The starting design was a 68-residue minibinder that laid two helices across a helical surface of its target, a reverse transcriptase zinc-binding domain-containing protein from Solanum.

Target sequence: MKIQVDDSKCCLCQDTVMETNKHLFVDCEYATKVRDALLCWSKINLPARELNNILELIKKKHWKKFKKEVVAALWGAMVYHIWKARNWKQFKGVSLQYSDIVKEITREIVGRIDMYKDSKRAIRSRSFWQNLCT

Starting design: MSLAASLIAIYALLILKAAEKYPGSKKEYVEIVENMIKALEAFEDDDDDEEDKEVKKYLKDLVKKYEN

All structures and binding outcomes described here were computed, with no experimental measurement behind them.

On the binder's first helix, L3 sat among target F66, V70, R112, I113 and Y116, while Y11 lay over target G76, A77 and Y80 and hydrogen-bonded to E108. The second helix ran from target N21 and W83, touched by binder I32, to target K68, E69 and A72, touched by binder F43. Each variant was made from the template, the best binder so far, which was initially the starting design.

E28Q/I32K was predicted to make binding far worse. In the template, E28 had contacted target N21, and I32 had nestled against N21, F25, L51 and W83. The variant could not be placed reliably, plausibly because lysine brought a charge into a largely hydrophobic patch, although the two mutations were not separated.

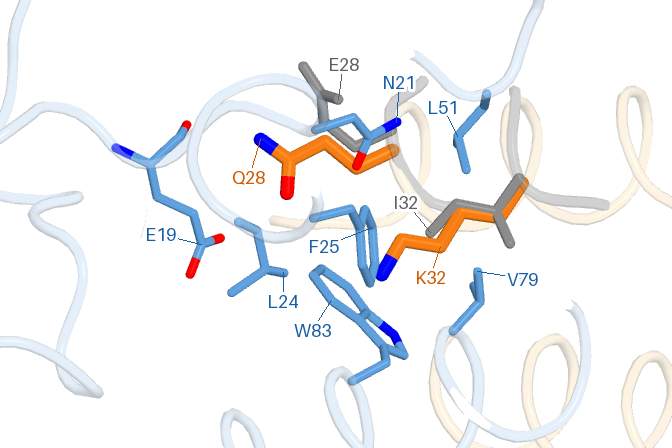
I32K and E28Q overlaid on the template's pose near target N21, F25 and W83, with old side chains gray, new ones orange and target residues blue. Here and below, any dashes link polar atoms that lie close in one sampled model; the discussion ignores those that don't recur across predictions.

When L7I/N35D/A42L/D49E was introduced, predicted binding weakened. I7 still met target A73 and R112, D35 still met L51, L42 reached beyond L55 to E56 and K59, and loop residue 49 remained without a stable partner. Binder D45 lost its salt bridge to target R121, but D48 gained one to K65, so the contacts offered no clear explanation.

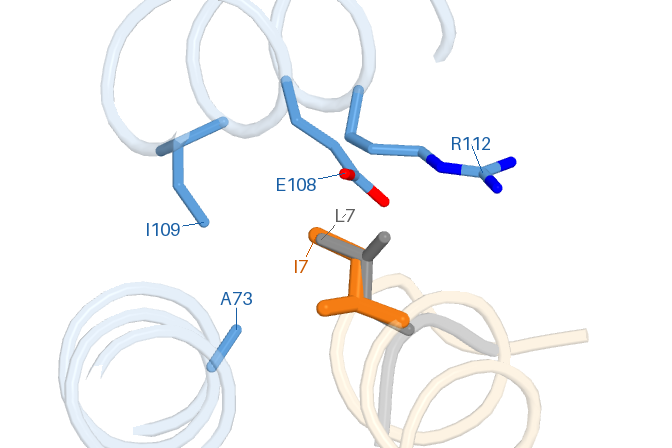
L7I beside target A73, E108, I109 and R112.

Variant Y29L/N35D was predicted to lower affinity. L29 kept the tyrosine's contact with target W83 and added F25, whereas D35 left target L51 and only grazed N52. Since both this and the preceding variant carried N35D, a carboxylate may have been unwelcome in the middle of the second helix.

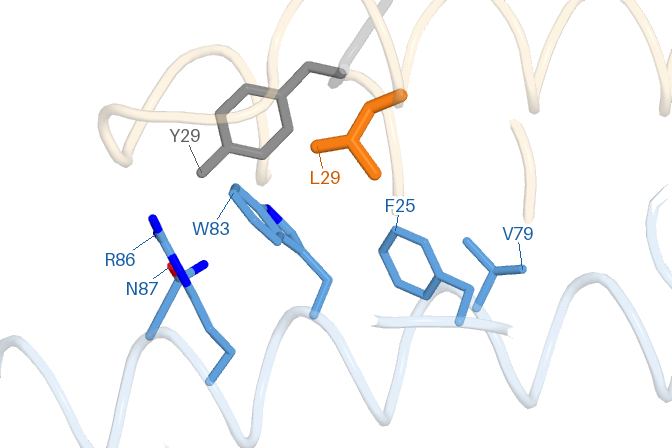
Y29L near target F25, W83 and N87.

Judged against the template, the modelled hold of L7F/Y22S was far looser. No dependable binding arrangement emerged. Phenylalanine may have been too bulky for the space between target A73 and R112, while serine removed the ring that had rested on target N87 and F91.

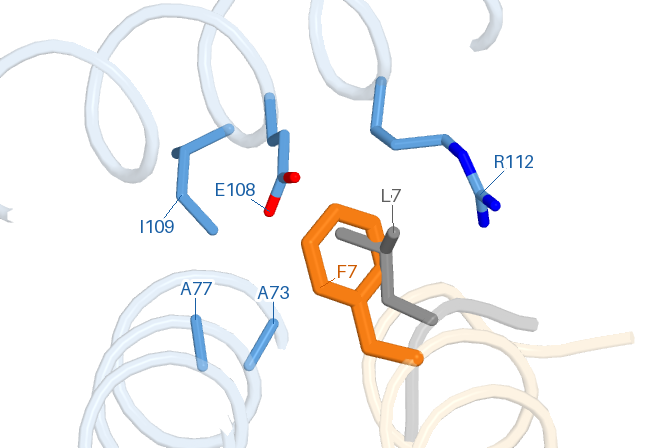
L7F among target A73, A77 and R112.

I10M/Y11I/K38Q/F43D yielded a far looser predicted binder, with no well-defined position on the target. Binder I10 and K38 had been peripheral, so the likelier causes were the loss of Y11's ring and its hydrogen bond to target E108, or the arrival of aspartate where F43 had lain against acidic target E69.

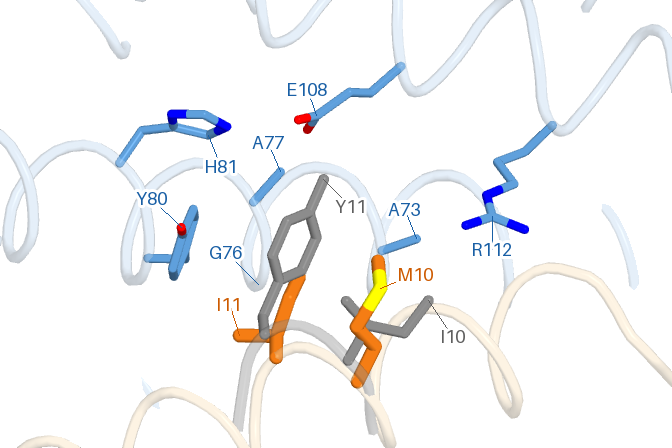
Y11I and I10M near target G76, Y80, E108 and R112.

Relative to the template, A4L/L7T/I8L/E28F seemed to leave predicted complex formation unaffected. L4 extended from target E69 to A72 and A73, and F28 spread over E19, T20, N21, L24 and W83. In exchange, T7 retained only target A73, L8 merely brushed G76, and binder P23 left target F91. Gains and losses may have cancelled, and the template was kept.

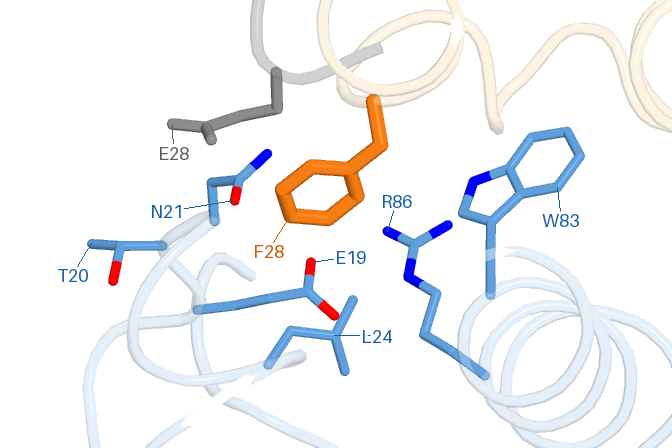
E28F beside target E19, T20, N21, L24 and W83.

S6M/Y11L/N35I/A39M made computed binding far worse and left the binder's placement uncertain. Methionines replaced small residues near target R112 and L55, and isoleucine replaced the asparagine beside target L51. Crowding was possible, but an aliphatic residue at binder position 11 had again accompanied a large loss, suggesting that the tyrosine mattered.

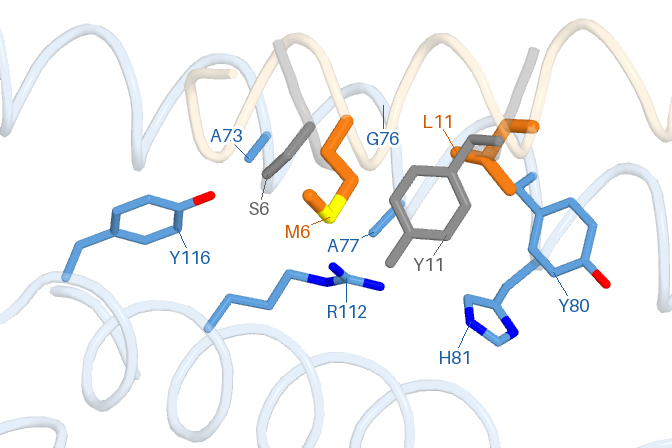
Y11L and S6M near target G76, Y80, R112 and Y116.

With I8L/F43L introduced, predicted binding improved greatly, and this variant became the template. At the end of the second helix, L43 kept target K68 and E69, exchanged A72 for I58 and made a backbone hydrogen bond to K65. L8 touched target A72 and A73 more lightly than isoleucine had. Elsewhere, binder S6 gained a hydrogen bond to target R112, and binder A18 settled on target W83. Removing a rigid ring and a β-branched side chain from around target A72 may have let both helices seat better.

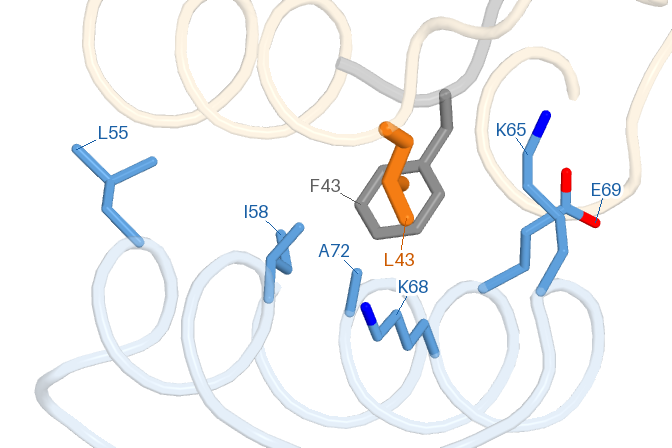
F43L among target I58, K65, K68, E69 and A72.

Variant L3K/L7P/I32V/D45E was predicted to lower affinity sharply, and no credible complex was obtained. Lysine put a charge where L3 had filled a mostly hydrophobic pocket, and proline probably disrupted the first helix. The milder changes shortened the side chain on target F25 and W83 and lengthened the one paired with target K65 and R121.

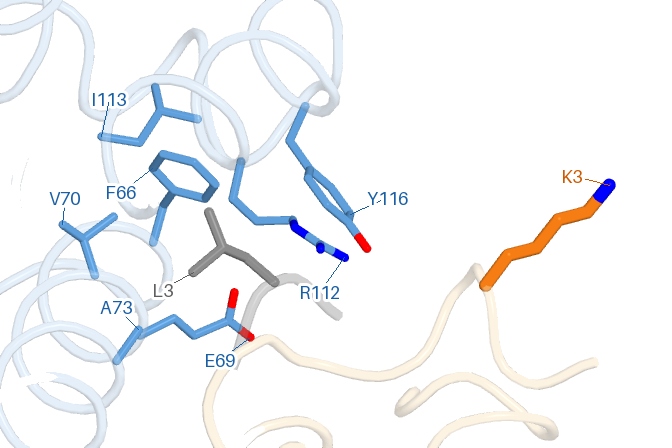
L3K overlaid on the template's pose among target F66, V70, I113 and Y116.

Compared with the template, L7D/A19F had a far looser predicted hold. D7 stayed against target A73 and formed a salt bridge with R112, but binder S6 lost its hydrogen bond to that arginine. F19 found no lasting partner, and neighbouring A18 came away from target W83. The salt bridge may not have repaid the cost of partly burying a carboxylate.

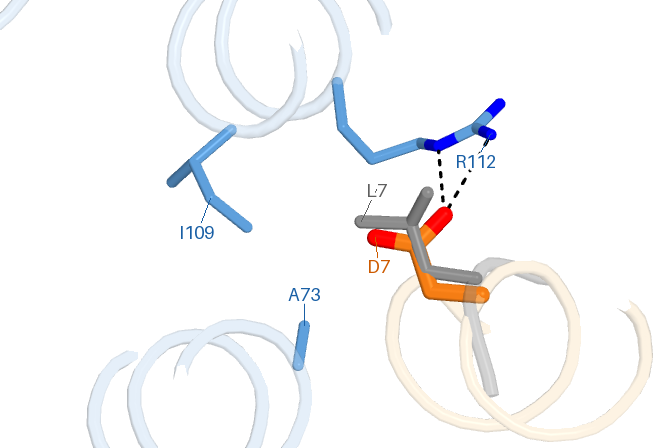
L7D beside target A73, I109 and R112.

L3Y/A4Y produced a far weaker binder in the prediction, and the pose shifted. Y3 abandoned the leucine's pocket and only skimmed target M115, while position 4 moved from target E69 to Y116. Binder M1 and S2 lost their backbone hydrogen bonds to target Y116. The two rings together were apparently too large for the original seating.

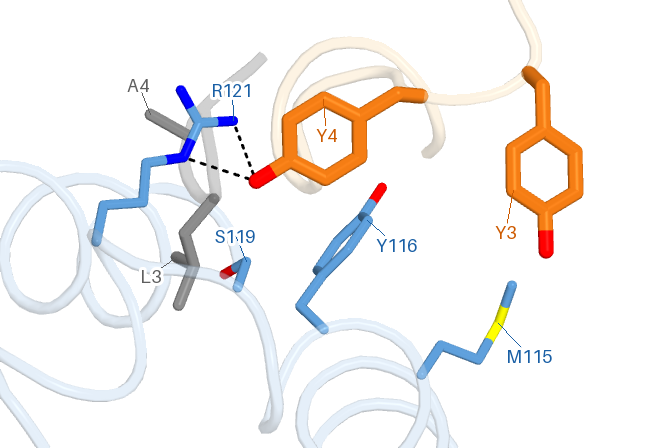
L3Y and A4Y near target M115 and Y116, with the old binder overlaid on the new pose.

Relative to the template, E28D/L43F appeared to strongly disfavor the modelled complex. D28 exchanged target N21 for W83 and remained near the like charge of E19. F43 returned to target A72, giving up I58 and the hydrogen bond to K65, while binder N35 and M36 lost target W75. This supported leucine at position 43, although E28D may have contributed.

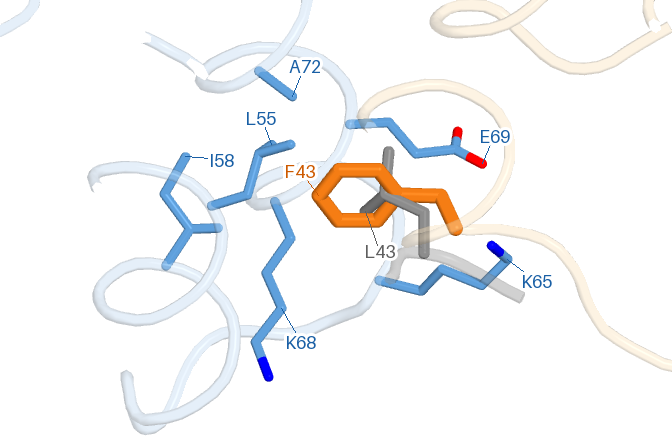
L43F among target I58, K65, K68, E69 and A72.

A4L/L14D/Y22R/A42L was predicted to make the design bind better, and all four mutations entered the template. L4 added target A72 and A73 to its contact with E69, and L42 lay along L55, E56 and K59, where alanine had reached only I58. D14 stayed on target Y80 and gained a hydrogen bond to it. R22 kept target F91 but released N87, which now hydrogen-bonded to binder Y29. Broader nonpolar contact may have helped, though each new leucine had appeared earlier in a variant that brought no gain.

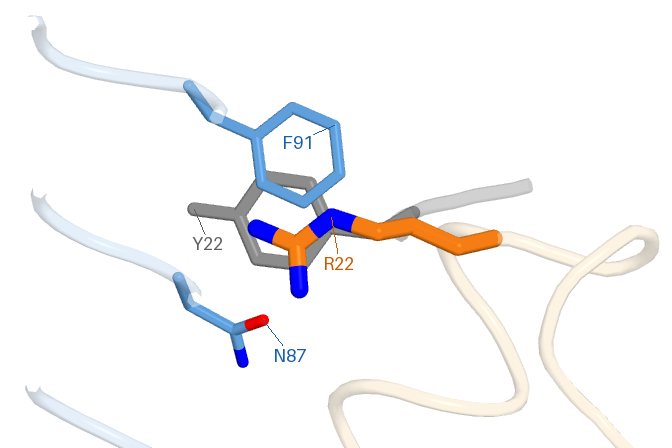
Y22R beside target N87 and F91, with the old binder overlaid on the new pose.

When K38R/E44R/D47E/D48V was introduced, predicted binding stayed about the same, and the template was retained. R38 rested on target L55 as lysine had. In the binder's loop, R44 made no lasting contact, E47 reached target K65, and V48 gave up salt bridges to K65 and R121. These ion pairs, probably exposed to solvent, seemed dispensable.

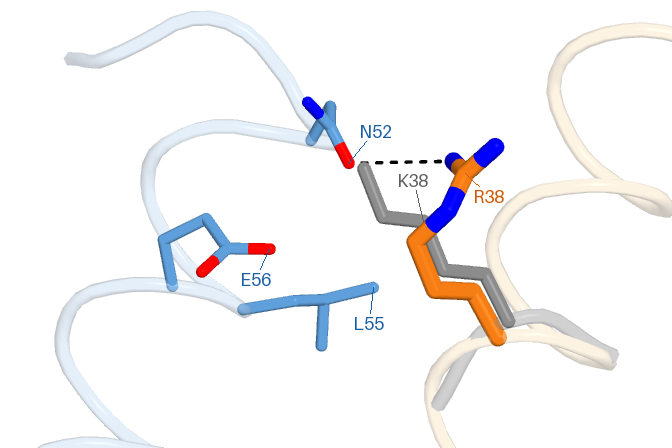
K38R near target N52, L55 and E56.

Variant L7T/E28M was predicted to preserve affinity and was not adopted. T7 lost the leucine's contact with target E108 but kept A73 and hydrogen-bonded to R112. M28 traded a backbone hydrogen bond to target N21 for contact with R86. Together these appeared to be an even exchange.

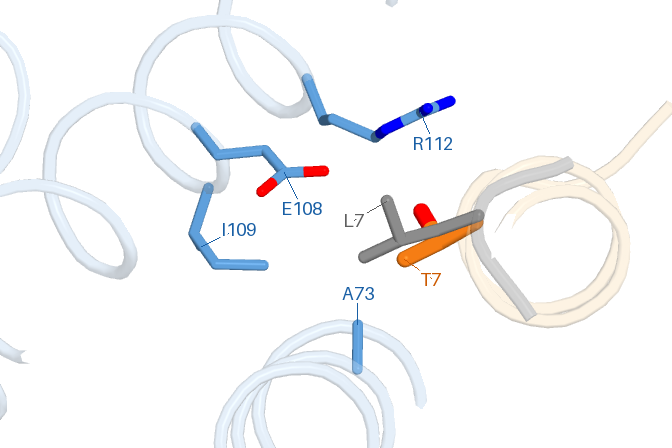
L7T beside target A73, E108 and R112.

Against the template, the computed hold of S6G/L7T was neither firmer nor looser, so neither mutation was kept. Glycine removed the serine's hydrogen bond to target R112, while T7 supplied one to the same residue, perhaps in compensation.

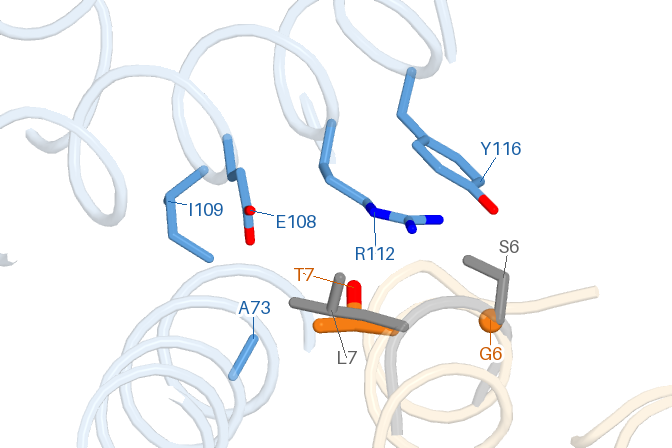
L7T and S6G near target A73, R112 and Y116.

Y11W/I15M/E31Y/D48W gave a far looser predicted binder. W11 and M15 kept their predecessors' partners, including the hydrogen bond to target E108, so their contacts did not explain the loss. Y31 replaced a hydrogen bond to target N21 with packing against N21 and F25, and W48 forfeited salt bridges whose loss had been tolerated earlier. Binder N35 and M36 also left target W75, hinting that the added bulk disturbed the second helix.

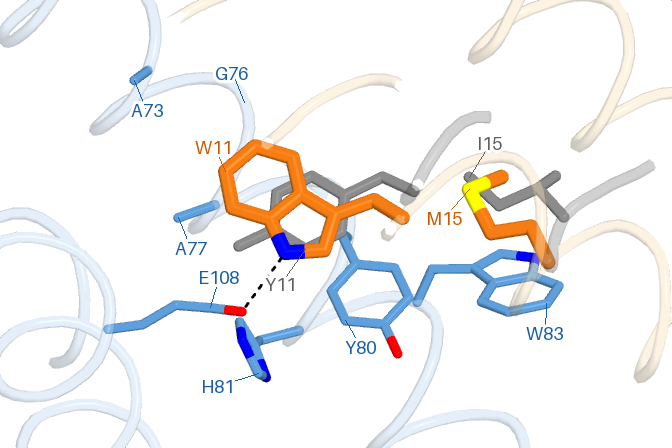
Y11W and I15M near target G76, Y80, W83 and E108.

Relative to the template, L7T/N35S seemed to leave the predicted complex about as favorable, and it was not carried forward. T7 again hydrogen-bonded to target R112, and S35 touched W75 as asparagine had, suggesting that a small neutral residue sufficed there.

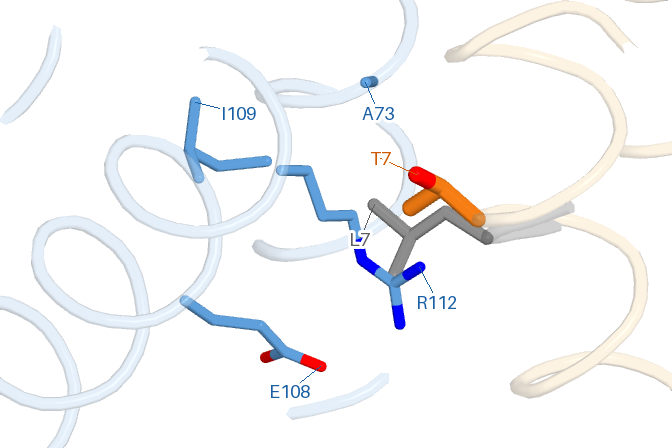
L7T among target A73, E108, I109 and R112.

The best design overall carried A4L/I8L/L14D/Y22R/A42L/F43L and was predicted to bind far better than the starting design.

Final design: MSLLASLLAIYALDILKAAEKRPGSKKEYVEIVENMIKALELLEDDDDDEEDKEVKKYLKDLVKKYEN

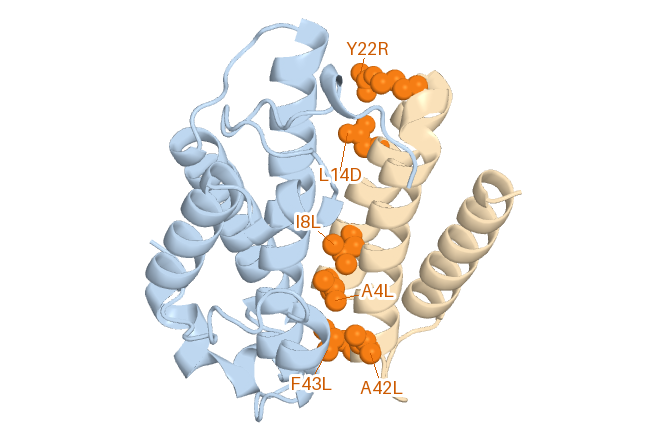
The whole final complex, with the target pale blue, the binder pale orange and the side chains changed from the start as orange spheres.

The predictions favored a binder with medium-sized hydrophobic side chains along both helices, although mutations always came in groups and individual preferences remained inferences. On the first helix, this meant L3 in the pocket of target F66, I113 and Y116, leucines at positions 4 and 8, and Y11 lying over target G76 and A77 while hydrogen-bonding to E108. Binder I15, Y29 and I32 gathered around target W83, and M36 covered target W75 and V79. The second helix ended best with L42 along target L55 and leucine rather than phenylalanine at position 43. Binder position 7 accepted leucine or threonine, position 35 asparagine or serine, and position 28 and the acidic loop tolerated several changes. The predictions disfavored variants that placed charges at binder positions 3, 7, 32 or 35, put aromatic rings at 3, 4 or 7, introduced proline into the first helix, or replaced Y11.